# Reading a minibinder's interface with acireductone dioxygenase

Our target is acireductone dioxygenase, a metal-dependent enzyme of the methionine salvage pathway. The site takes in an exposed strand, the loop and helices near it, and a loop toward the C-terminus.

Here is the target: MVEAWLYNEEDPSDQREPHRYSPNRPVSMDELDVLGVLRWAIHPSEPDAVARVEQICKDREYKNQDVIIISKEKLPNYEEKLKTFFTEHMHEDEEIRYLLEGSGYFDVRSPGDQWIRIALKAGEMIILPAGMYHRFTLDSTNYLKCQRLFKEDPKWTPLNRSEETDKNSYRTSYVEAFIKTAA

And here is our starting binder, 70 residues long: MLSDEDMRLLYRGARWLAENRPEEGERLRRALEALGLEIINKGPPDDITEEEFARLRALARRIYAEVAAR

This is the structural model for those sequences.
Amino acid sequence: MVEAWLYNEEDPSDQREPHRYSPNRPVSMDELDVLGVLRWAIHPSEPDAVARVEQICKDREYKNQDVIIISKEKLPNYEEKLKTFFTEHMHEDEEIRYLLEGSGYFDVRSPGDQWIRIALKAGEMIILPAGMYHRFTLDSTNYLKCQRLFKEDPKWTPLNRSEETDKNSYRTSYVEAFIKTAA
Amino acid sequence: MLSDEDMRLLYRGARWLAENRPEEGERLRRALEALGLEIINKGPPDDITEEEFARLRALARRIYAEVAAR
Repeated sequence: MVEAWLYNEEDPSDQREPHRYSPNRPVSMDELDVLGVLRWAIHPSEPDAVARVEQICKDREYKNQDVIIISKEKLPNYEEKLKTFFTEHMHEDEEIRYLLEGSGYFDVRSPGDQWIRIALKAGEMIILPAGMYHRFTLDSTNYLKCQRLFKEDPKWTPLNRSEETDKNSYRTSYVEAFIKTAA
Repeated sequence: MLSDEDMRLLYRGARWLAENRPEEGERLRRALEALGLEIINKGPPDDITEEEFARLRALARRIYAEVAAR
């Protein structure tokens, strides 16, 4: 199960630190459901882990997949890429990440436009809907290995948050479905 | 940096290379692995056009150069 909390924007520490309030302000799984964030717990060592991931791929029509390692050794221009991942953006497709090893943070916006930090570790899968503003960082362990899943014609190019992306049809559809109609 | 079009080409082409040009396919796989990436698409490979094959080889050369620059 992923853990989530309100991101303390007053905390000046490195992006890879937790950025909790003191005391912590947890965000419930029900709150993430309202935002359209989907989650699974499938540990890679489970005997049926592969079959469970394949069933999700069938149900959601994911046709393309890869495995990436994010670490200083593997990723050229590591510090520059970490900053790029942490720039607030959206995609015109959903984002699916299944952690096989290590851990990291996905930050998403609350309905009040506050950052929610979501901690993922090995055995956890997250799906962020198209049009949701988010960002990614490693945590202080500086390592993860994850499986990425995509539909047949994926749109990976991030669209950095701007007045133009606010008018993007995938963005306005997201807002209508999850922000304005949370009744 | 790999674009959306680069990744689509890799998803289609990596399995095609593995089956039809095994030595080239293995070289590409190792180069991607050195950069922390492994294509794991399943099922039979799609055919690729001669233009797609040329683009895949050009992309592979860019990837080889990236690995060599480390």

Every structure and outcome we discuss is a computational prediction; none comes from an assay.

The binder's first helix lies against target residues F150 to T157, while its short strand pairs with the target strand from Q65 to I69. Changes are always to the binder. We compare each design with the reference, the best so far, which begins as the starting sequence.

## R70M

We begin at the binder's tail, where R70 hydrogen-bonds to the backbone of target E73. Methionine here is predicted to be neutral, so the reference stands. M70 only grazes E73, which suggests that the hydrogen bond contributes little.

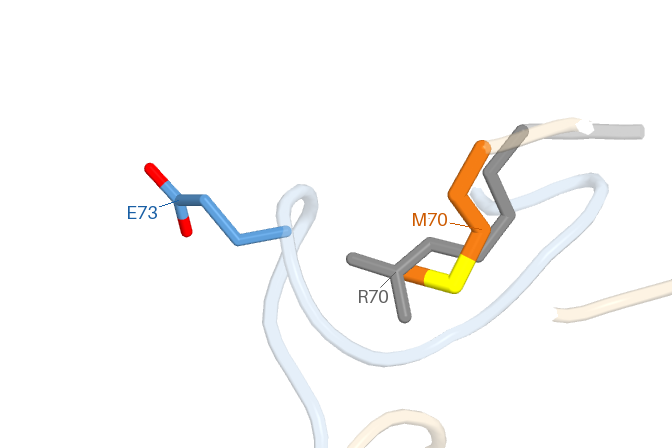
R70M near target E73, with the old side chain gray, the new one orange and target residues blue. Each close-up shows one of several predicted models, with close polar atoms joined by dashes; the description keeps to bonds found in a majority of the models.

## G36S/K42R

Binder G36 makes a backbone hydrogen bond with target I69, and K42 forms a salt bridge with target E54. Changing both is strongly disfavored by the calculation, which finds no reliable placement for the binder. Arginine keeps the positive charge, so we might suspect the lost glycine, but the pair cannot settle that.

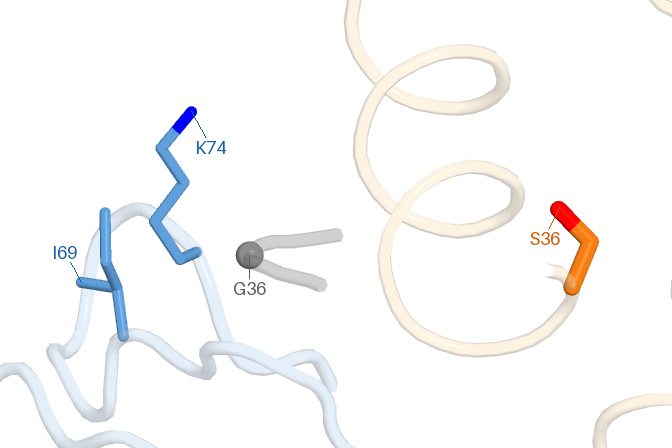
G36S overlaid on the reference pose, with target I69 and K74.

## Y11M

In the first helix, Y11 rests against target N64, D66, F150 and W156 and hydrogen-bonds to D66. With methionine, the binder is far less likely to bind, by the model. No dependable complex emerges. A flexible thioether probably cannot replace a broad ring that also donates a hydrogen bond.

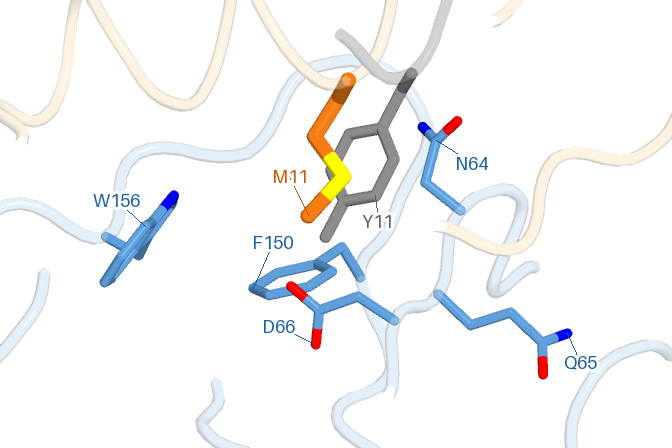
Y11M among target N64, D66, F150 and W156.

## M7L/L37T

Now take binder M7, which touches target W156, and L37, which leans on target D66. Together these changes are predicted to be strongly deleterious, and the binder's position becomes uncertain. Leucine branches where methionine does not, and threonine offers less nonpolar surface than leucine; either could matter.

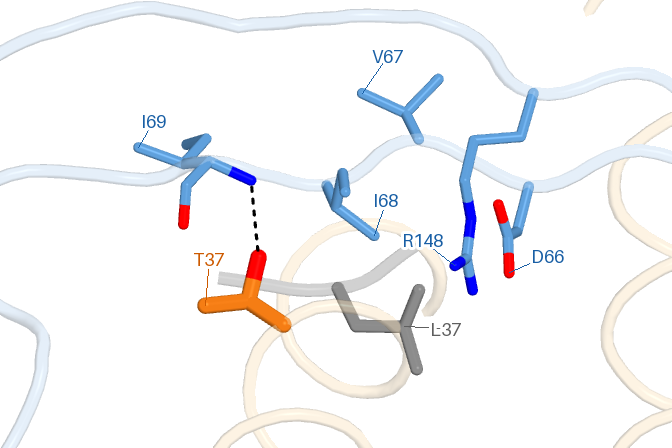
L37T beside target D66 to I69 and R148.

## G36V

Here only G36, the backbone partner of target I69, changes. The calculation strongly disfavors valine and cannot place the binder with confidence. Glycine allows tight approaches and unusual backbone angles, so this loop may need one or both as it enters the strand. That would fit the serine result too.

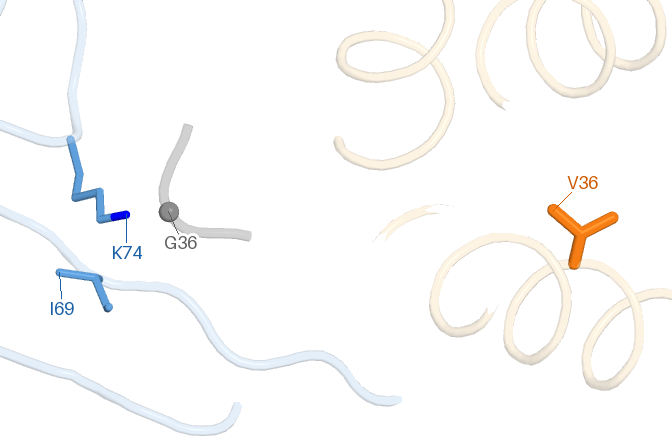
G36V overlaid on the reference pose, near target I69 and K74.

## Y11I/I39Y

This design replaces Y11, with its ring against target F150 and W156, and I39, which just brushes target Q65 and D66. Binding is much less likely, by the model, and no credible pose remains. Losing the ring could be enough, as with Y11M, although tyrosine at 39 may add trouble.

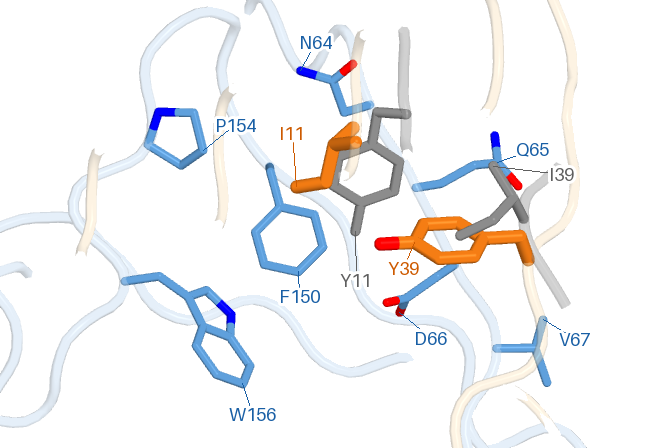
Y11I/I39Y with target N64 to V67, F150, P154 and W156.

## L37H

Binder L37 sits against target D66. Histidine in its place is disfavored by the calculation. Yet H37 hydrogen-bonds to D66 and touches I68, and binder E66 gains a salt bridge to target K81. Meanwhile, binder N41 loses its hold on target N64 and Q65, so the gains may come at the expense of the strand's far end.

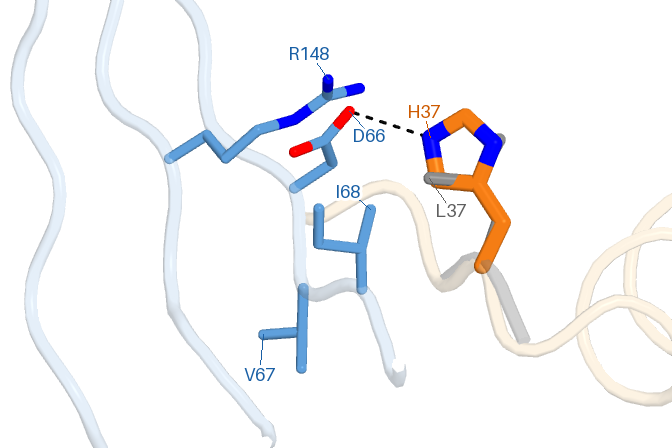
L37H beside target D66, V67, I68 and R148.

## E38Y/I39V

Along the binder strand, E38 pairs its backbone with target V67, while I39 lightly touches target Q65 and D66. The combination is predicted to be deleterious. Y38 keeps the pairing and lies against V67 and I69, V39 stays marginal, and binder I40 loses contact with target Q147. These contacts do not clearly explain the result.

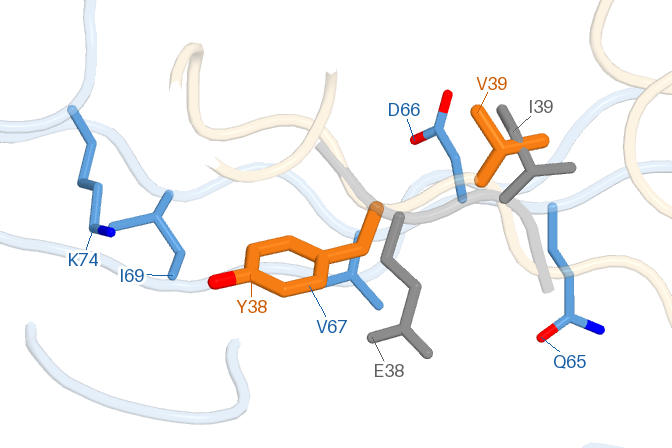
E38Y/I39V along target Q65, D66, V67, I69 and K74.

## S3A/Y11T

Binder S3 has no persistent target contact, whereas Y11 bridges the target's D66 and its aromatic residues. This design is far less likely to bind, by the model, with no trustworthy arrangement of the chains. Threonine has a hydroxyl but lacks tyrosine's reach and ring. That is the likelier cause, though S3A is not tested alone.

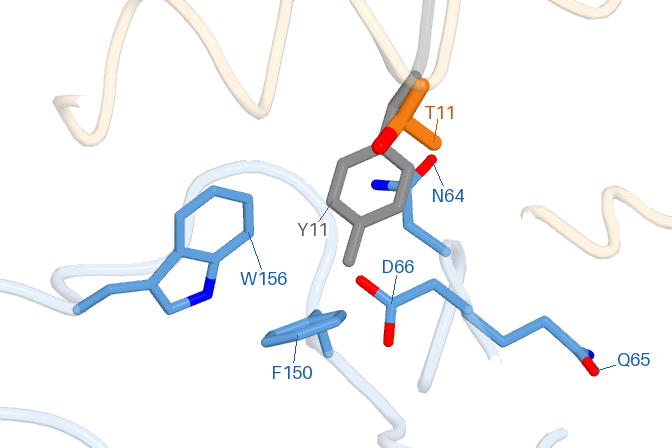
Y11T with target N64, D66, F150 and W156.

## D4E/Y11W

Binder D4 lies against target W156 and T157, hydrogen-bonding to their backbone and to the T157 side chain. Y11 contacts target N64, D66, F150 and W156. The calculation favors this pair, and it becomes the reference.

E4 preserves the aspartate's interactions. W11 still hydrogen-bonds to D66, and its packing shifts from D66 to P154. Elsewhere, binder R70 replaces E66 against target P76, and K42 loses its salt bridge. The larger indole may fill the site better, but we cannot divide the credit between the changes.

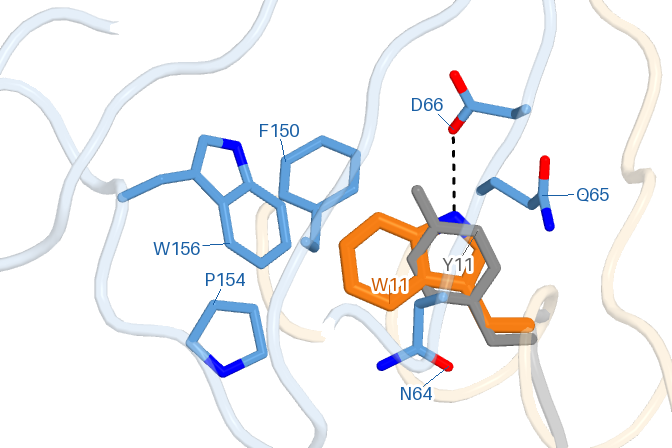
Y11W among target N64, D66, F150, P154 and W156.

## E38I/R70E

In our new reference, E38 pairs with target V67, and R70 touches target P76 and hydrogen-bonds to the backbone of K74. These changes make the design less likely to bind, by the model. I38 keeps the pairing and adds side-chain contact with V67; E70 keeps only P76; binder K42 regains target E54. Since R70M was neutral, losing E38 may be the cost, though the charge reversal could also matter.

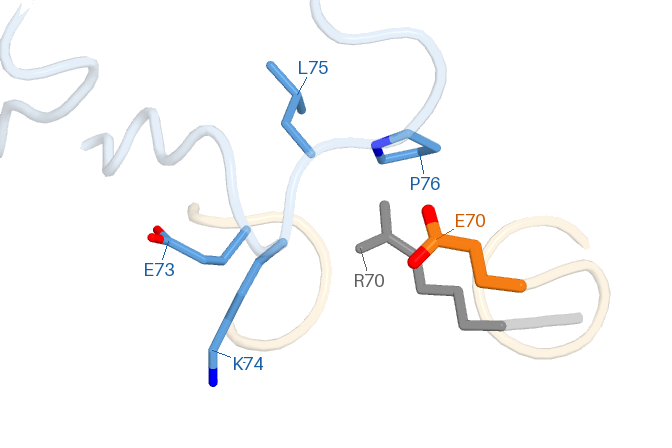
R70E near target E73, K74, L75 and P76.

## E4L/E33L

Binder E4 hydrogen-bonds to target W156 and T157, and the backbone of E33 bonds to target K74. Leucine at both positions is predicted to be strongly deleterious. No convincing pose survives. Leucine's side chain cannot accept hydrogen bonds, a plausible problem at position 4, but the change at 33 may share the blame.

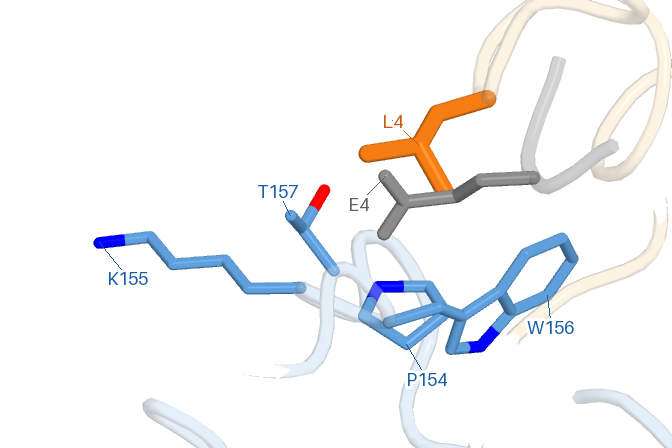
E4L beside target P154 to T157.

## M7F/K42R

M7 rests on target W156, and K42 now just skims target E54 and Q65. The predicted effect of this pair is neutral, and we keep the reference. F7 stays on W156, while R42 forms a salt bridge with E54. Other contacts shuffle: binder L37 moves from target D66 to I68, and binder E4 and N41 lose hydrogen bonds to target W156 and N64. Gains and losses may simply cancel.

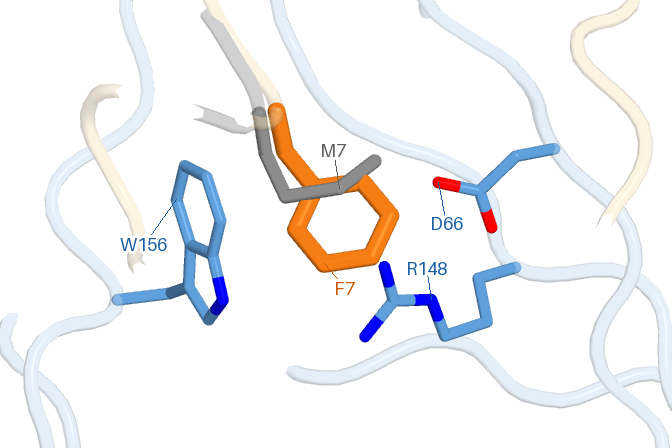
M7F with target D66, R148 and W156.

## E4S/E38A

Here we shorten E4, which grips target W156 and T157, and E38, the backbone partner of target V67. The design is heavily disfavored by the calculation, leaving its docking unresolved. Serine may be too short to stand in for a carboxylate, and alanine is a poor strand former, so both remain suspects.

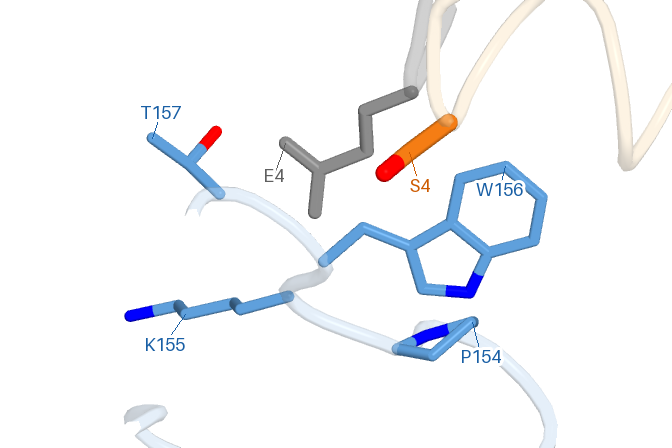
E4S beside target P154 to T157.

## M7K/W11V

Binder M7 and W11 both touch target W156, and W11 also reaches target N64, D66, F150 and P154. By the model, binding becomes far less likely, with no reliable complex to inspect. Valine removes the ring and its hydrogen-bond donor, while lysine brings charge to a nonpolar contact. Either could unseat the helix.

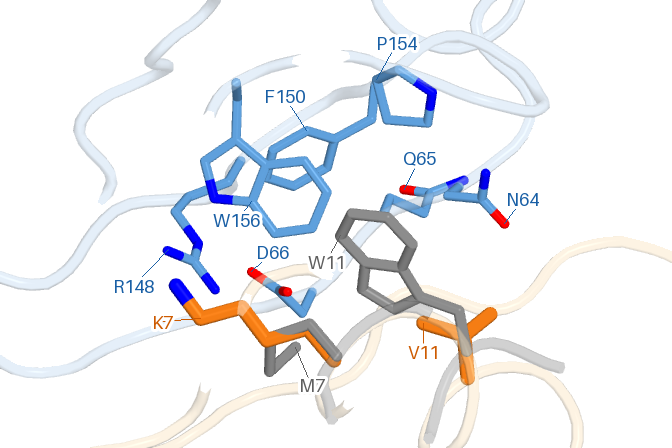
M7K/W11V overlaid on the reference pose, with target D66, R148, F150 and W156.

## R8F/R70V

Binder R8 forms a salt bridge with target D153 and a hydrogen bond to the P154 backbone; R70 contacts target K74 and P76. Replacing both is predicted to be deleterious. F8 only brushes target E152 to P154, and V70 makes no lasting contact, though binder K42 recovers target E54. Given the neutral R70M, losing R8's polar interactions seems the likelier cause.

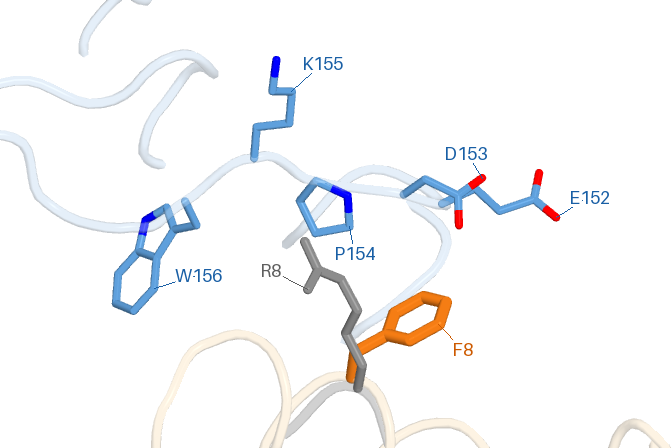
R8F near target E152 to W156.

## E4V/G36V

This design puts valine at E4, which bonds to target W156 and T157, and at G36, which pairs with target I69. The calculation strongly disfavors it and settles on no firm pose. G36V did as much alone, so we learn little about position 4.

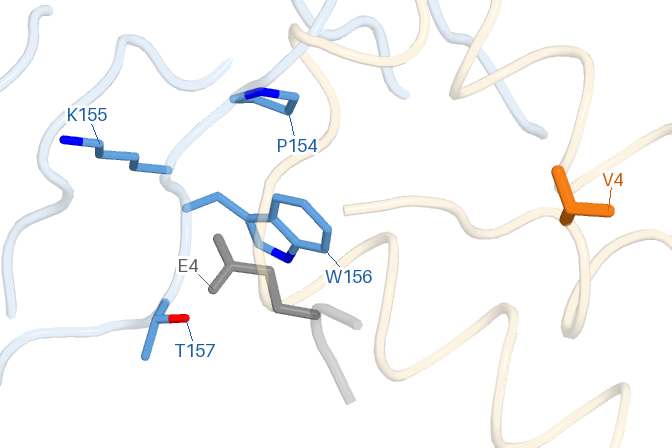
E4V overlaid on the reference pose, beside target P154 to T157.

## I40T

Binder I40 pairs its backbone with target Q65 and lies against Q65, D66, V67 and Q147. Threonine is predicted to be beneficial, and this design becomes the reference. T40 gives up some packing but keeps the pairing, adding hydrogen bonds to the Q65 side chain and the backbone of Q65 and D66. A hydroxyl on a similarly branched side chain appears to suit this polar strand edge.

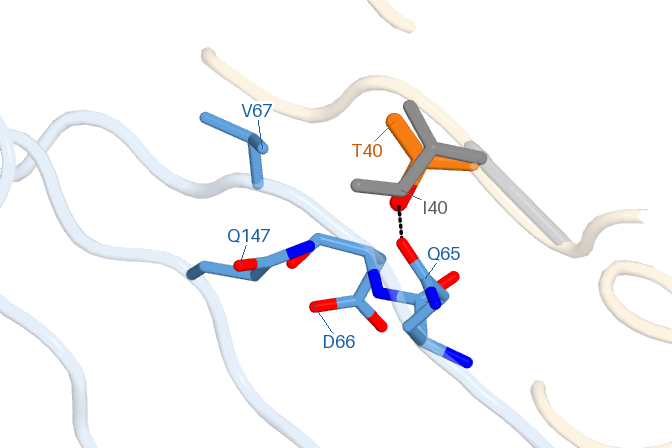
I40T beside target Q65, D66, V67 and Q147.

## D4E/Y11W/I40T

Our best design overall carries D4E/Y11W/I40T. It is favored over the start by the calculation, and its interface is modelled with confidence.

Here is its sequence: MLSEEDMRLLWRGARWLAENRPEEGERLRRALEALGLEITNKGPPDDITEEEFARLRALARRIYAEVAAR

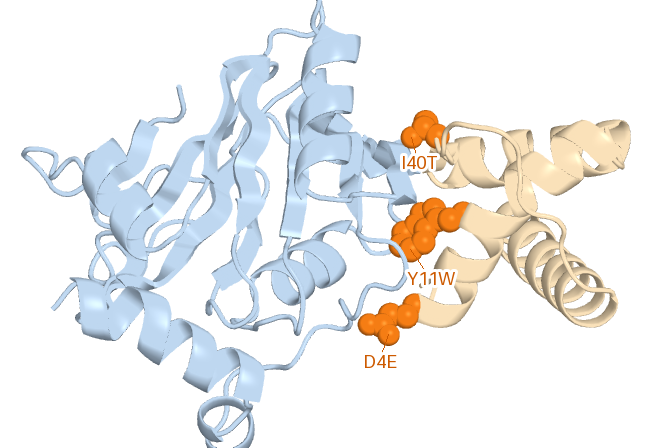
The final complex, with the target pale blue, the binder pale orange and the changed side chains as orange spheres.

## What this target wants

On the binder's first helix, the predictions favor a large aromatic hydrogen-bond donor at position 11, tyrosine or tryptophan, between target D66, F150 and W156. Avoid small or aliphatic replacements. They also favor a carboxylate at 4 for target W156 and T157, methionine or phenylalanine at 7 against W156, and arginine at 8 for D153, although that evidence comes from paired changes.

Along the binder's strand, the predictions favor glycine at 36, leucine at 37 and threonine at 40, with N41 bonding to target K63 through Q65. Glutamate at 38 is worth keeping, since larger hydrophobic replacements add contact without predicted benefit in the pairs tried. Positions 42 and 70 look more forgiving.

So preserve the helix's aromatic anchor and the backbone pairing with target Q65, V67 and I69, and be wary of a new contact that displaces an existing one.